Antibody Fv variants against an Oceanospirillum NUDIX domain-containing protein

The target was a NUDIX domain-containing protein from Oceanospirillum, with the sequence: MSRERIAALPVRKRKNRADEICLVTSRQHGYWMIPMGKKERKLSKADVARLEAYEEAGVLGTLSRRKCFAVNTCSGKKGKKRSVIIYPMKVRNILKRWPEKRERKRCWIPVKKLKKYLADKTLAKAISKQLI

The starting Fv, numbered sequentially along each chain, was: VH: QVQLVQSGAEVKKPGSSVKVSCKASGGSFSDSSISWVRQAPGQGLEYLGWIYIPYGFTKYNEKFKGRVTITADKSTSTAYMELSSLRSEDTAVYYCARDLGSDPLLLELPYWGQGTMVTVSS VL: DVVMTQSPLSLPVTLGQPASISCRSSQSVDLENGTSMLYWFQQRPGQSPRRLIYKASNRDSGVPDRFSGSGSGTDFTLKISRVEAEDVGVYYCMQGVLQPATFGQGTKLEIK

Every structure and binding outcome described here was predicted by computation, and none was measured.

The first design carried VH L106Y in CDR-H3, and its predicted binding was weaker than that of the starting sequence. The leucine had rested against target L60, a pairing of two aliphatic side chains. With tyrosine there, the complex could not be modelled reliably, so no new contacts could be read. A larger, more rigid ring with a polar hydroxyl may have fitted this spot poorly. The start remained the parent sequence.

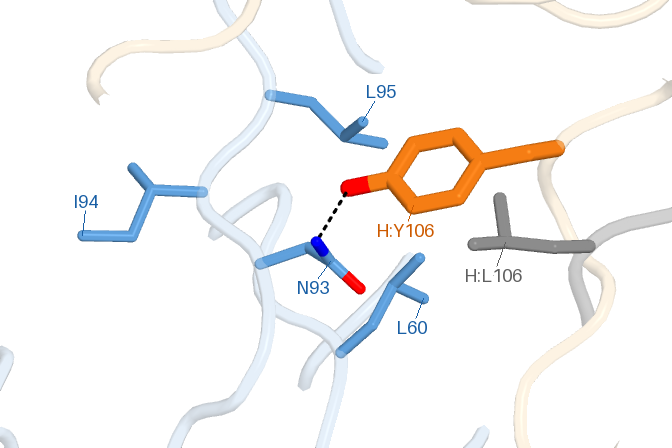
VH L106Y is shown with the old side chain in gray, the new one in orange, and target L60, N93, I94 and L95 in blue. In every panel, a dashed line is a polar contact in that particular model; the description keeps to bonds found in a majority of the models.

VL L31Y, in CDR-L1, was also expected to hurt binding. In the parent sequence this leucine lay against target N93 and L95, where a strand runs into a loop. The variant had no dependable placement on the target, which left only the inference that an aromatic ring matched this surface less well than leucine did. Leucine was kept.

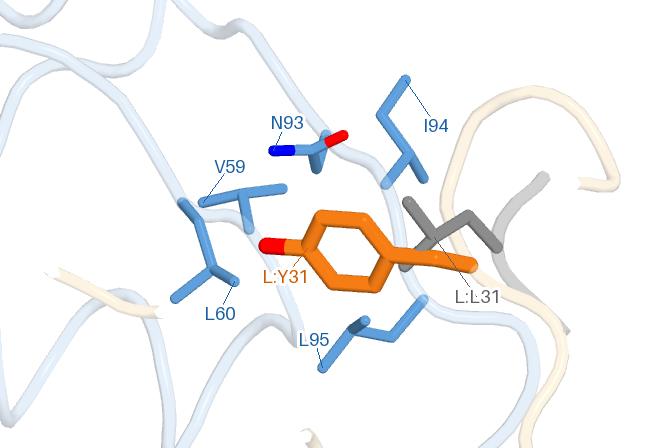
VL L31Y is overlaid on the parent pose beside target L60, N93, I94 and L95.

The next design combined VH F57Y in CDR-H2 with VL L98G in CDR-L3, and predicted binding was weaker. VH F57 had touched target L43 and L51, while VL L98 had leaned on target R97 and W98. The variant's binding geometry was uncertain. Adding a hydroxyl near two leucines could have been costly, as could removing a side chain and loosening a loop with glycine, but the effects could not be separated. Neither substitution was retained.

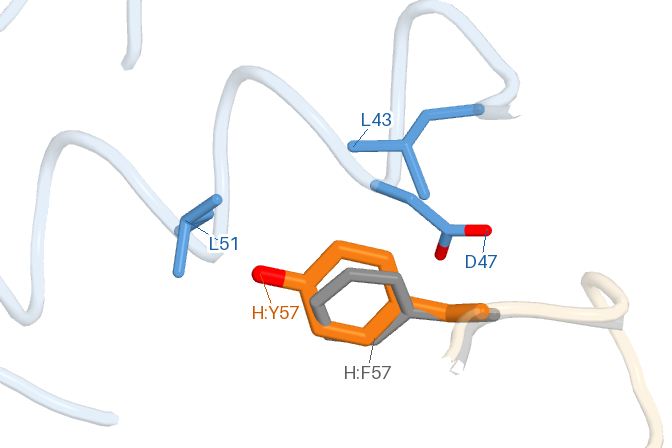
VH F57Y is superimposed on the parent pose with target L43, D47 and L51.

With VL E32V in CDR-L1, predicted binding became much stronger. The glutamate had contacted target I94, made a backbone-to-backbone hydrogen bond with it, and formed a salt bridge with target R106. Valine preserved both interactions with I94 and added packing against target K96. The salt bridge disappeared, as did a hydrogen bond from VH D103 to target N93.

Valine is beta-branched and favors an extended backbone, so it plausibly supported the pairing with the target strand while offering I94 a nonpolar neighbor. The salt bridge may have been worth little, since charged groups must give up water to pair. This design became the parent sequence.

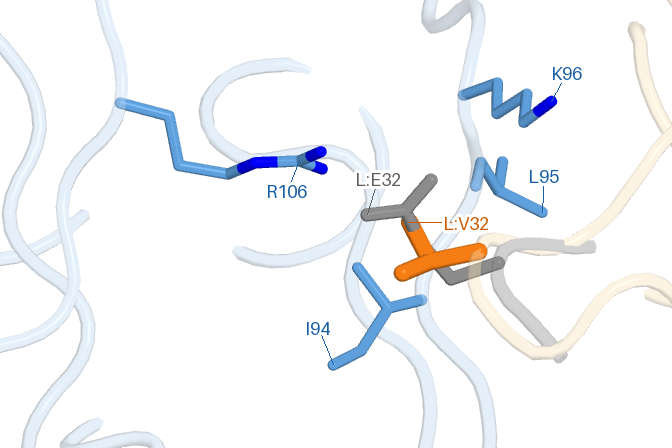
VL E32V is shown with target I94, L95, K96 and R106.

Pairing VH S102E with VH L106F in CDR-H3 made predicted binding much weaker. VH S102 had only grazed target R92, and VH L106 had sat against target L60. Although a glutamate near an arginine might look attractive, no trustworthy complex emerged to show such a pair. Both designs with an aromatic residue at VH 106 had fared poorly, consistent with a preference for leucine, though the glutamate may have contributed here. Both substitutions were dropped.

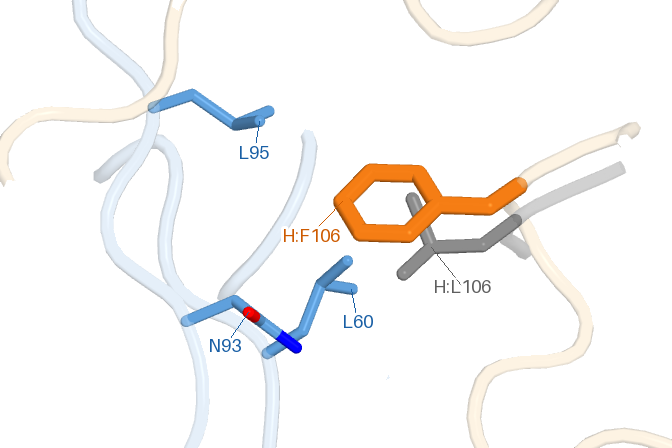
VH L106F appears beside target L60, N93 and L95.

VL S28Y in CDR-L1 was expected to hurt binding considerably. The serine had been at the fringe of target K96 and R97, and the tyrosine settled against R97. Elsewhere, VL L98 lost its contact with that arginine, and VH D103 came away from target L60 while regaining its hydrogen bond to target N93. The ring may have competed with VL L98 for R97, but these shifts did not readily explain so large a loss. Serine stayed.

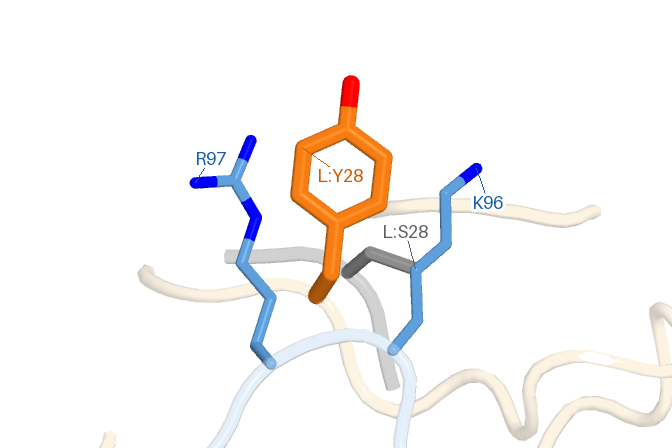
VL S28Y is drawn with target K96 and R97.

Another design introduced VL L31W, giving much weaker predicted binding. Leucine had fitted against target N93 and L95, whereas the tryptophan variant could not be positioned with any certainty. As with tyrosine, a shape mismatch was a reasonable inference, especially beside the backbone hydrogen bond made by VL V32. The parent sequence was unchanged.

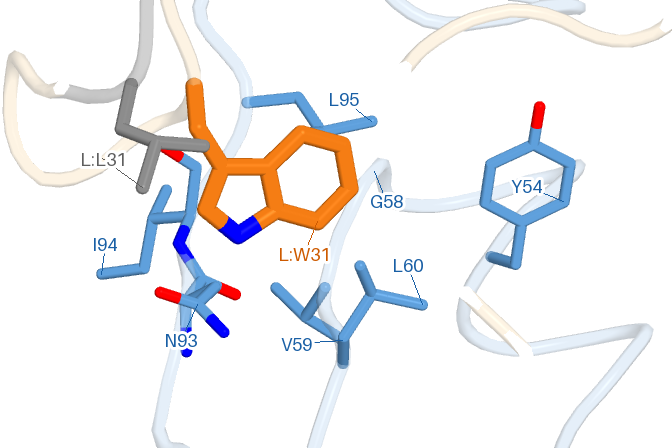
VL L31W is laid onto the parent pose among target Y54, V59, L60, N93 and L95.

VH D103Q and VL L31I were then tested together, and predicted binding fell sharply. VH D103 had touched target L60 and formed a salt bridge with target R92, which neutral glutamine could not reproduce. Isoleucine kept the size of VL L31 but moved its branch closer to the backbone, possibly spoiling the fit against target N93 and L95. The modelled complex was too uncertain to interpret, and either substitution could have been responsible. Neither was carried forward.

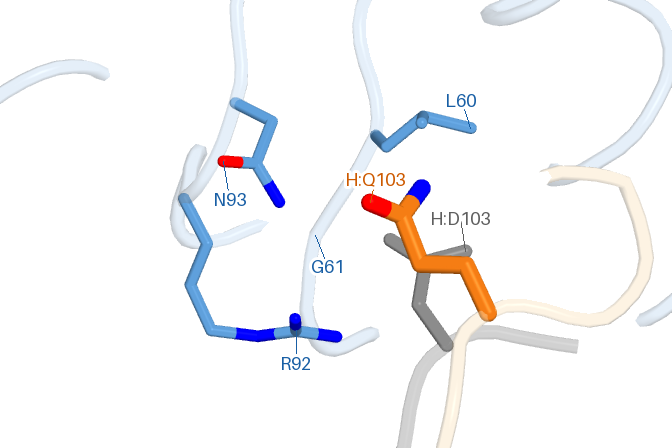
VH D103Q is overlaid on the parent pose near target L60, G61, R92 and N93.

For VL D30Q in CDR-L1, predicted binding was much weaker. The aspartate had lain against target K96, and their backbones had shared a hydrogen bond. Glutamine could in principle make the same bond, yet the variant yielded no reliable arrangement. This suggested that the side chain mattered, perhaps through its negative charge near the lysine or its influence on the loop's shape. Aspartate was retained.

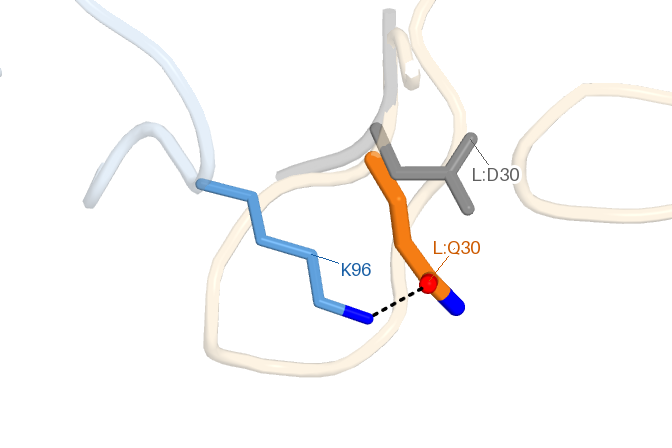
VL D30Q is shown next to target K96.

The combination of VH F57M in CDR-H2 and VL V97A in CDR-L3 was expected to help binding. Phenylalanine had contacted target L43 and L51, while methionine in this model touched only L51. Alanine kept the backbone hydrogen bond to target Y54 but gave up valine's contact with target L95. VH D103 also recovered its hydrogen bond to target N93.

A flexible methionine and a smaller alanine may have let the loops seat more comfortably despite the lost packing, though neither could be credited alone. Both joined VL E32V in the parent sequence.

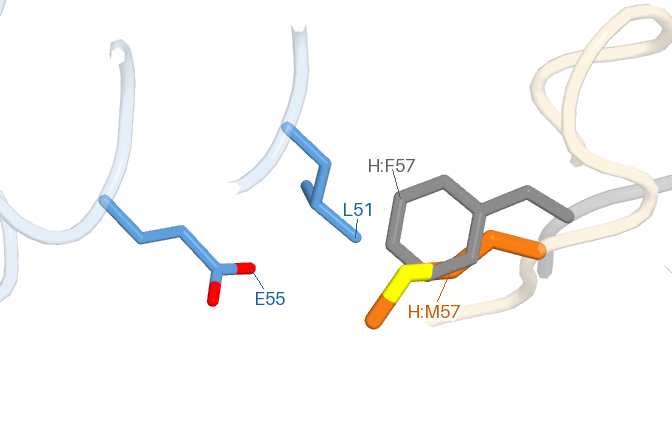
VH F57M is shown with target L51 and E55, with the previous binder laid onto the new pose.

A design carrying VH Y55W and VL V32K had much weaker predicted binding. VH Y55 had rested on the target helix at D47 and R50. VL V32 had contacted target I94 and K96 while hydrogen bonding to the I94 backbone. No credible binding mode was obtained for the variant. Tryptophan may have crowded the helix, or lysine may have been repelled by target K96 and R106. The pair was discarded.

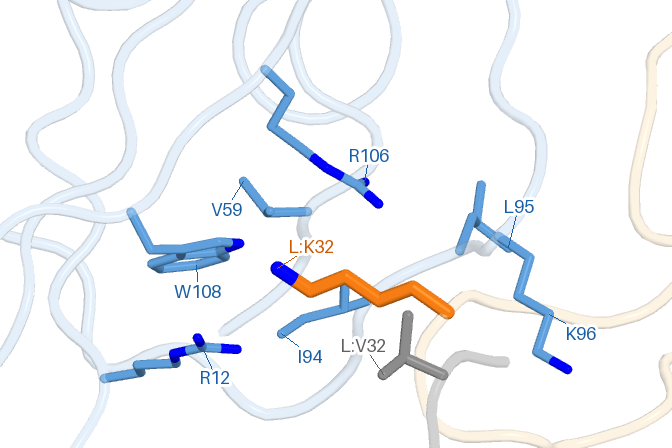
VL V32K is superimposed on the parent pose among target R12, I94, K96, R106 and W108.

VH Y55S in CDR-H2 strengthened predicted binding. Tyrosine's packing against target D47 and R50 gave way to a hydrogen bond from serine to D47. Contacts also appeared elsewhere: VH S102 met target R92, VH L105 reached target R50, and VL Q27 hydrogen bonded to target R97. A short hydroxyl side chain is a good partner for a carboxylate, and removing the ring may have allowed the other loops a closer approach. The substitution was added to the parent sequence.

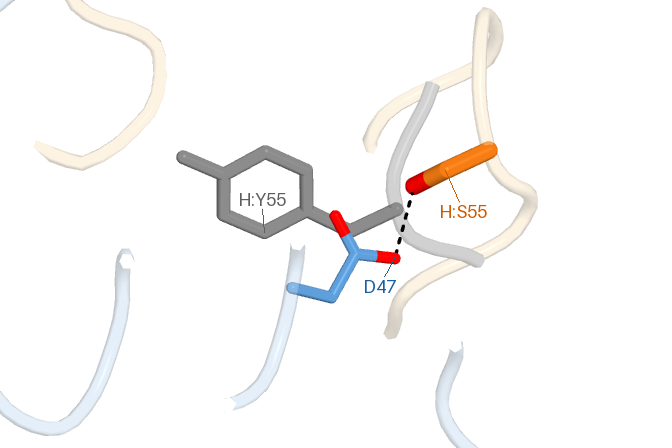
VH Y55S is shown beside target D47, with the previous binder overlaid on the new pose.

Predicted binding was weaker with VH L105N in CDR-H3. Leucine had spanned target R50, L51 and Y54 on the helix and L60 on a strand, while asparagine touched only Y54. VH P104 gained contact with target R50, but VH S102 and VH D103 lost their packing against target R92, and the D103 salt bridge broke. The polar amide probably filled this largely hydrophobic patch poorly, unsettling the rest of the loop. Leucine was kept.

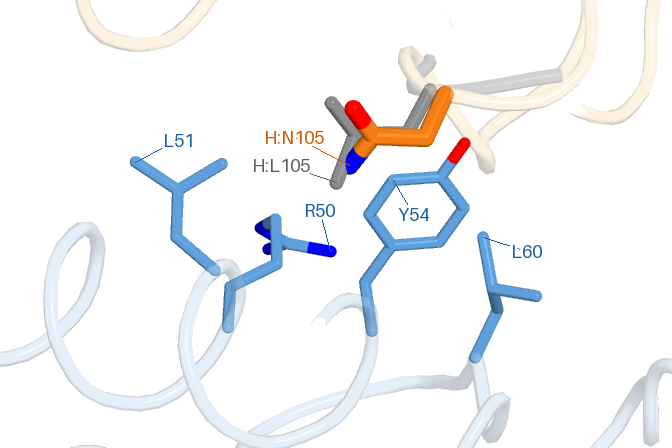
VH L105N appears with target R50, L51, Y54 and L60.

VL Q99F in CDR-L3 left predicted binding essentially unchanged. Both residues lay against target Y54 and hydrogen bonded to it through their backbone, although VH L105 lost contact with target R50 in the variant. The tolerance suggested that the backbone mattered more here than the side chain's identity. The parent sequence kept glutamine.

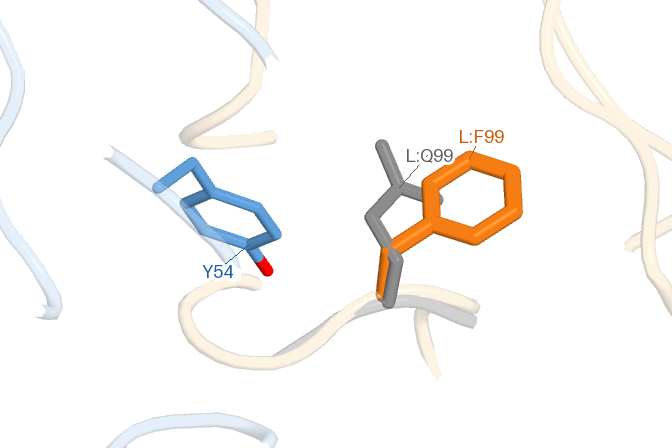
VL Q99F is drawn beside target Y54.

Together, VL L31V and VL L98T were expected to hurt binding greatly. In the parent sequence, VL L31 covered target N93, I94 and L95, and VL L98 lay against target W98 and P99. The variant's position on the target was unresolved. Both replacements were shorter and beta-branched, so they may have failed to reach those surfaces, but their separate effects were unknown. Neither was adopted.

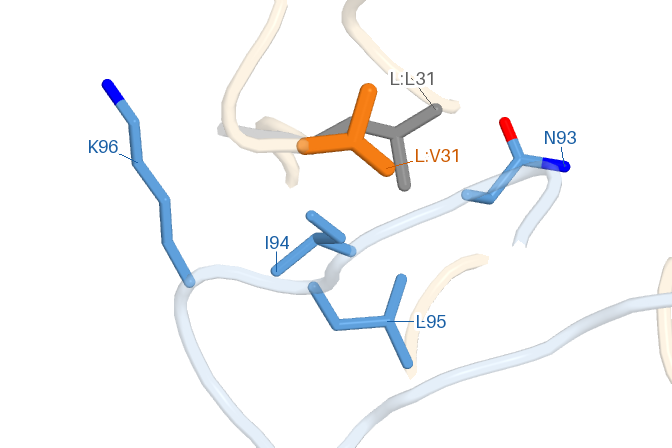
VL L31V is shown with target N93, I94, L95 and K96.

The best design overall carried VH Y55S, VH F57M, VL E32V and VL V97A. Its predicted binding was much stronger than that of the start, and its interface was modelled with confidence. Its sequence was: VH: QVQLVQSGAEVKKPGSSVKVSCKASGGSFSDSSISWVRQAPGQGLEYLGWIYIPSGMTKYNEKFKGRVTITADKSTSTAYMELSSLRSEDTAVYYCARDLGSDPLLLELPYWGQGTMVTVSS VL: DVVMTQSPLSLPVTLGQPASISCRSSQSVDLVNGTSMLYWFQQRPGQSPRRLIYKASNRDSGVPDRFSGSGSGTDFTLKISRVEAEDVGVYYCMQGALQPATFGQGTKLEIK

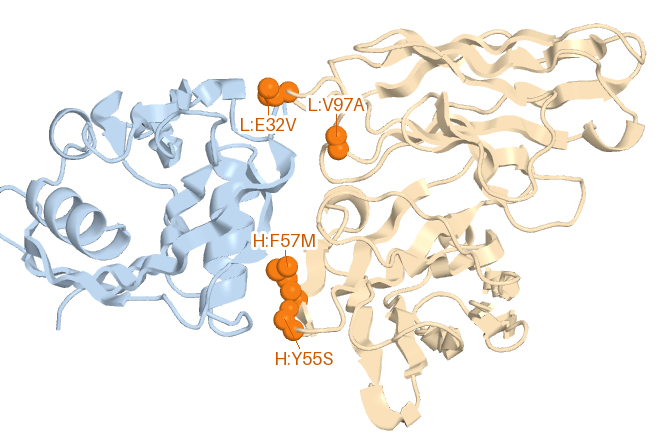
The whole final complex is shown with the target in pale blue, the binder in pale orange, and the side chains that differ from the start as orange spheres.

Taken together, the predictions favored a binder whose CDR-L1 paired backbone to backbone with target I94 and K96. The preferred residues were aspartate at VL 30, leucine at VL 31 and a compact, nonpolar valine at VL 32, the only single substitution to bring a large gain. In CDR-H3, they favored leucines at VH 105 and VH 106 over the patch formed by target L51, Y54 and L60, with VH D103 facing target R92 and N93.

Along the target helix, the models preferred a small hydrogen-bonding residue at VH 55 for target D47. The best design also placed a flexible hydrophobic residue at VH 57 against target L51 and kept the salt bridge from VH K59 to target E55, which was never varied. CDR-L3 held target Y54 through the backbones of VL 97 and VL 99, the latter accepting glutamine or phenylalanine, while VL L98 covered target W98 and P99. The side-chain preferences at VH 57, VH 103, VL 97 and VL 98 rested only on paired substitutions.

The predictions argued against aromatic rings at VL 28, VL 31 and VH 106, glutamine at VL 30, and a polar amide at VH 105. They generally favored modest side chains that fitted the target's surface and preserved its backbone hydrogen bonds to the binder over added bulk.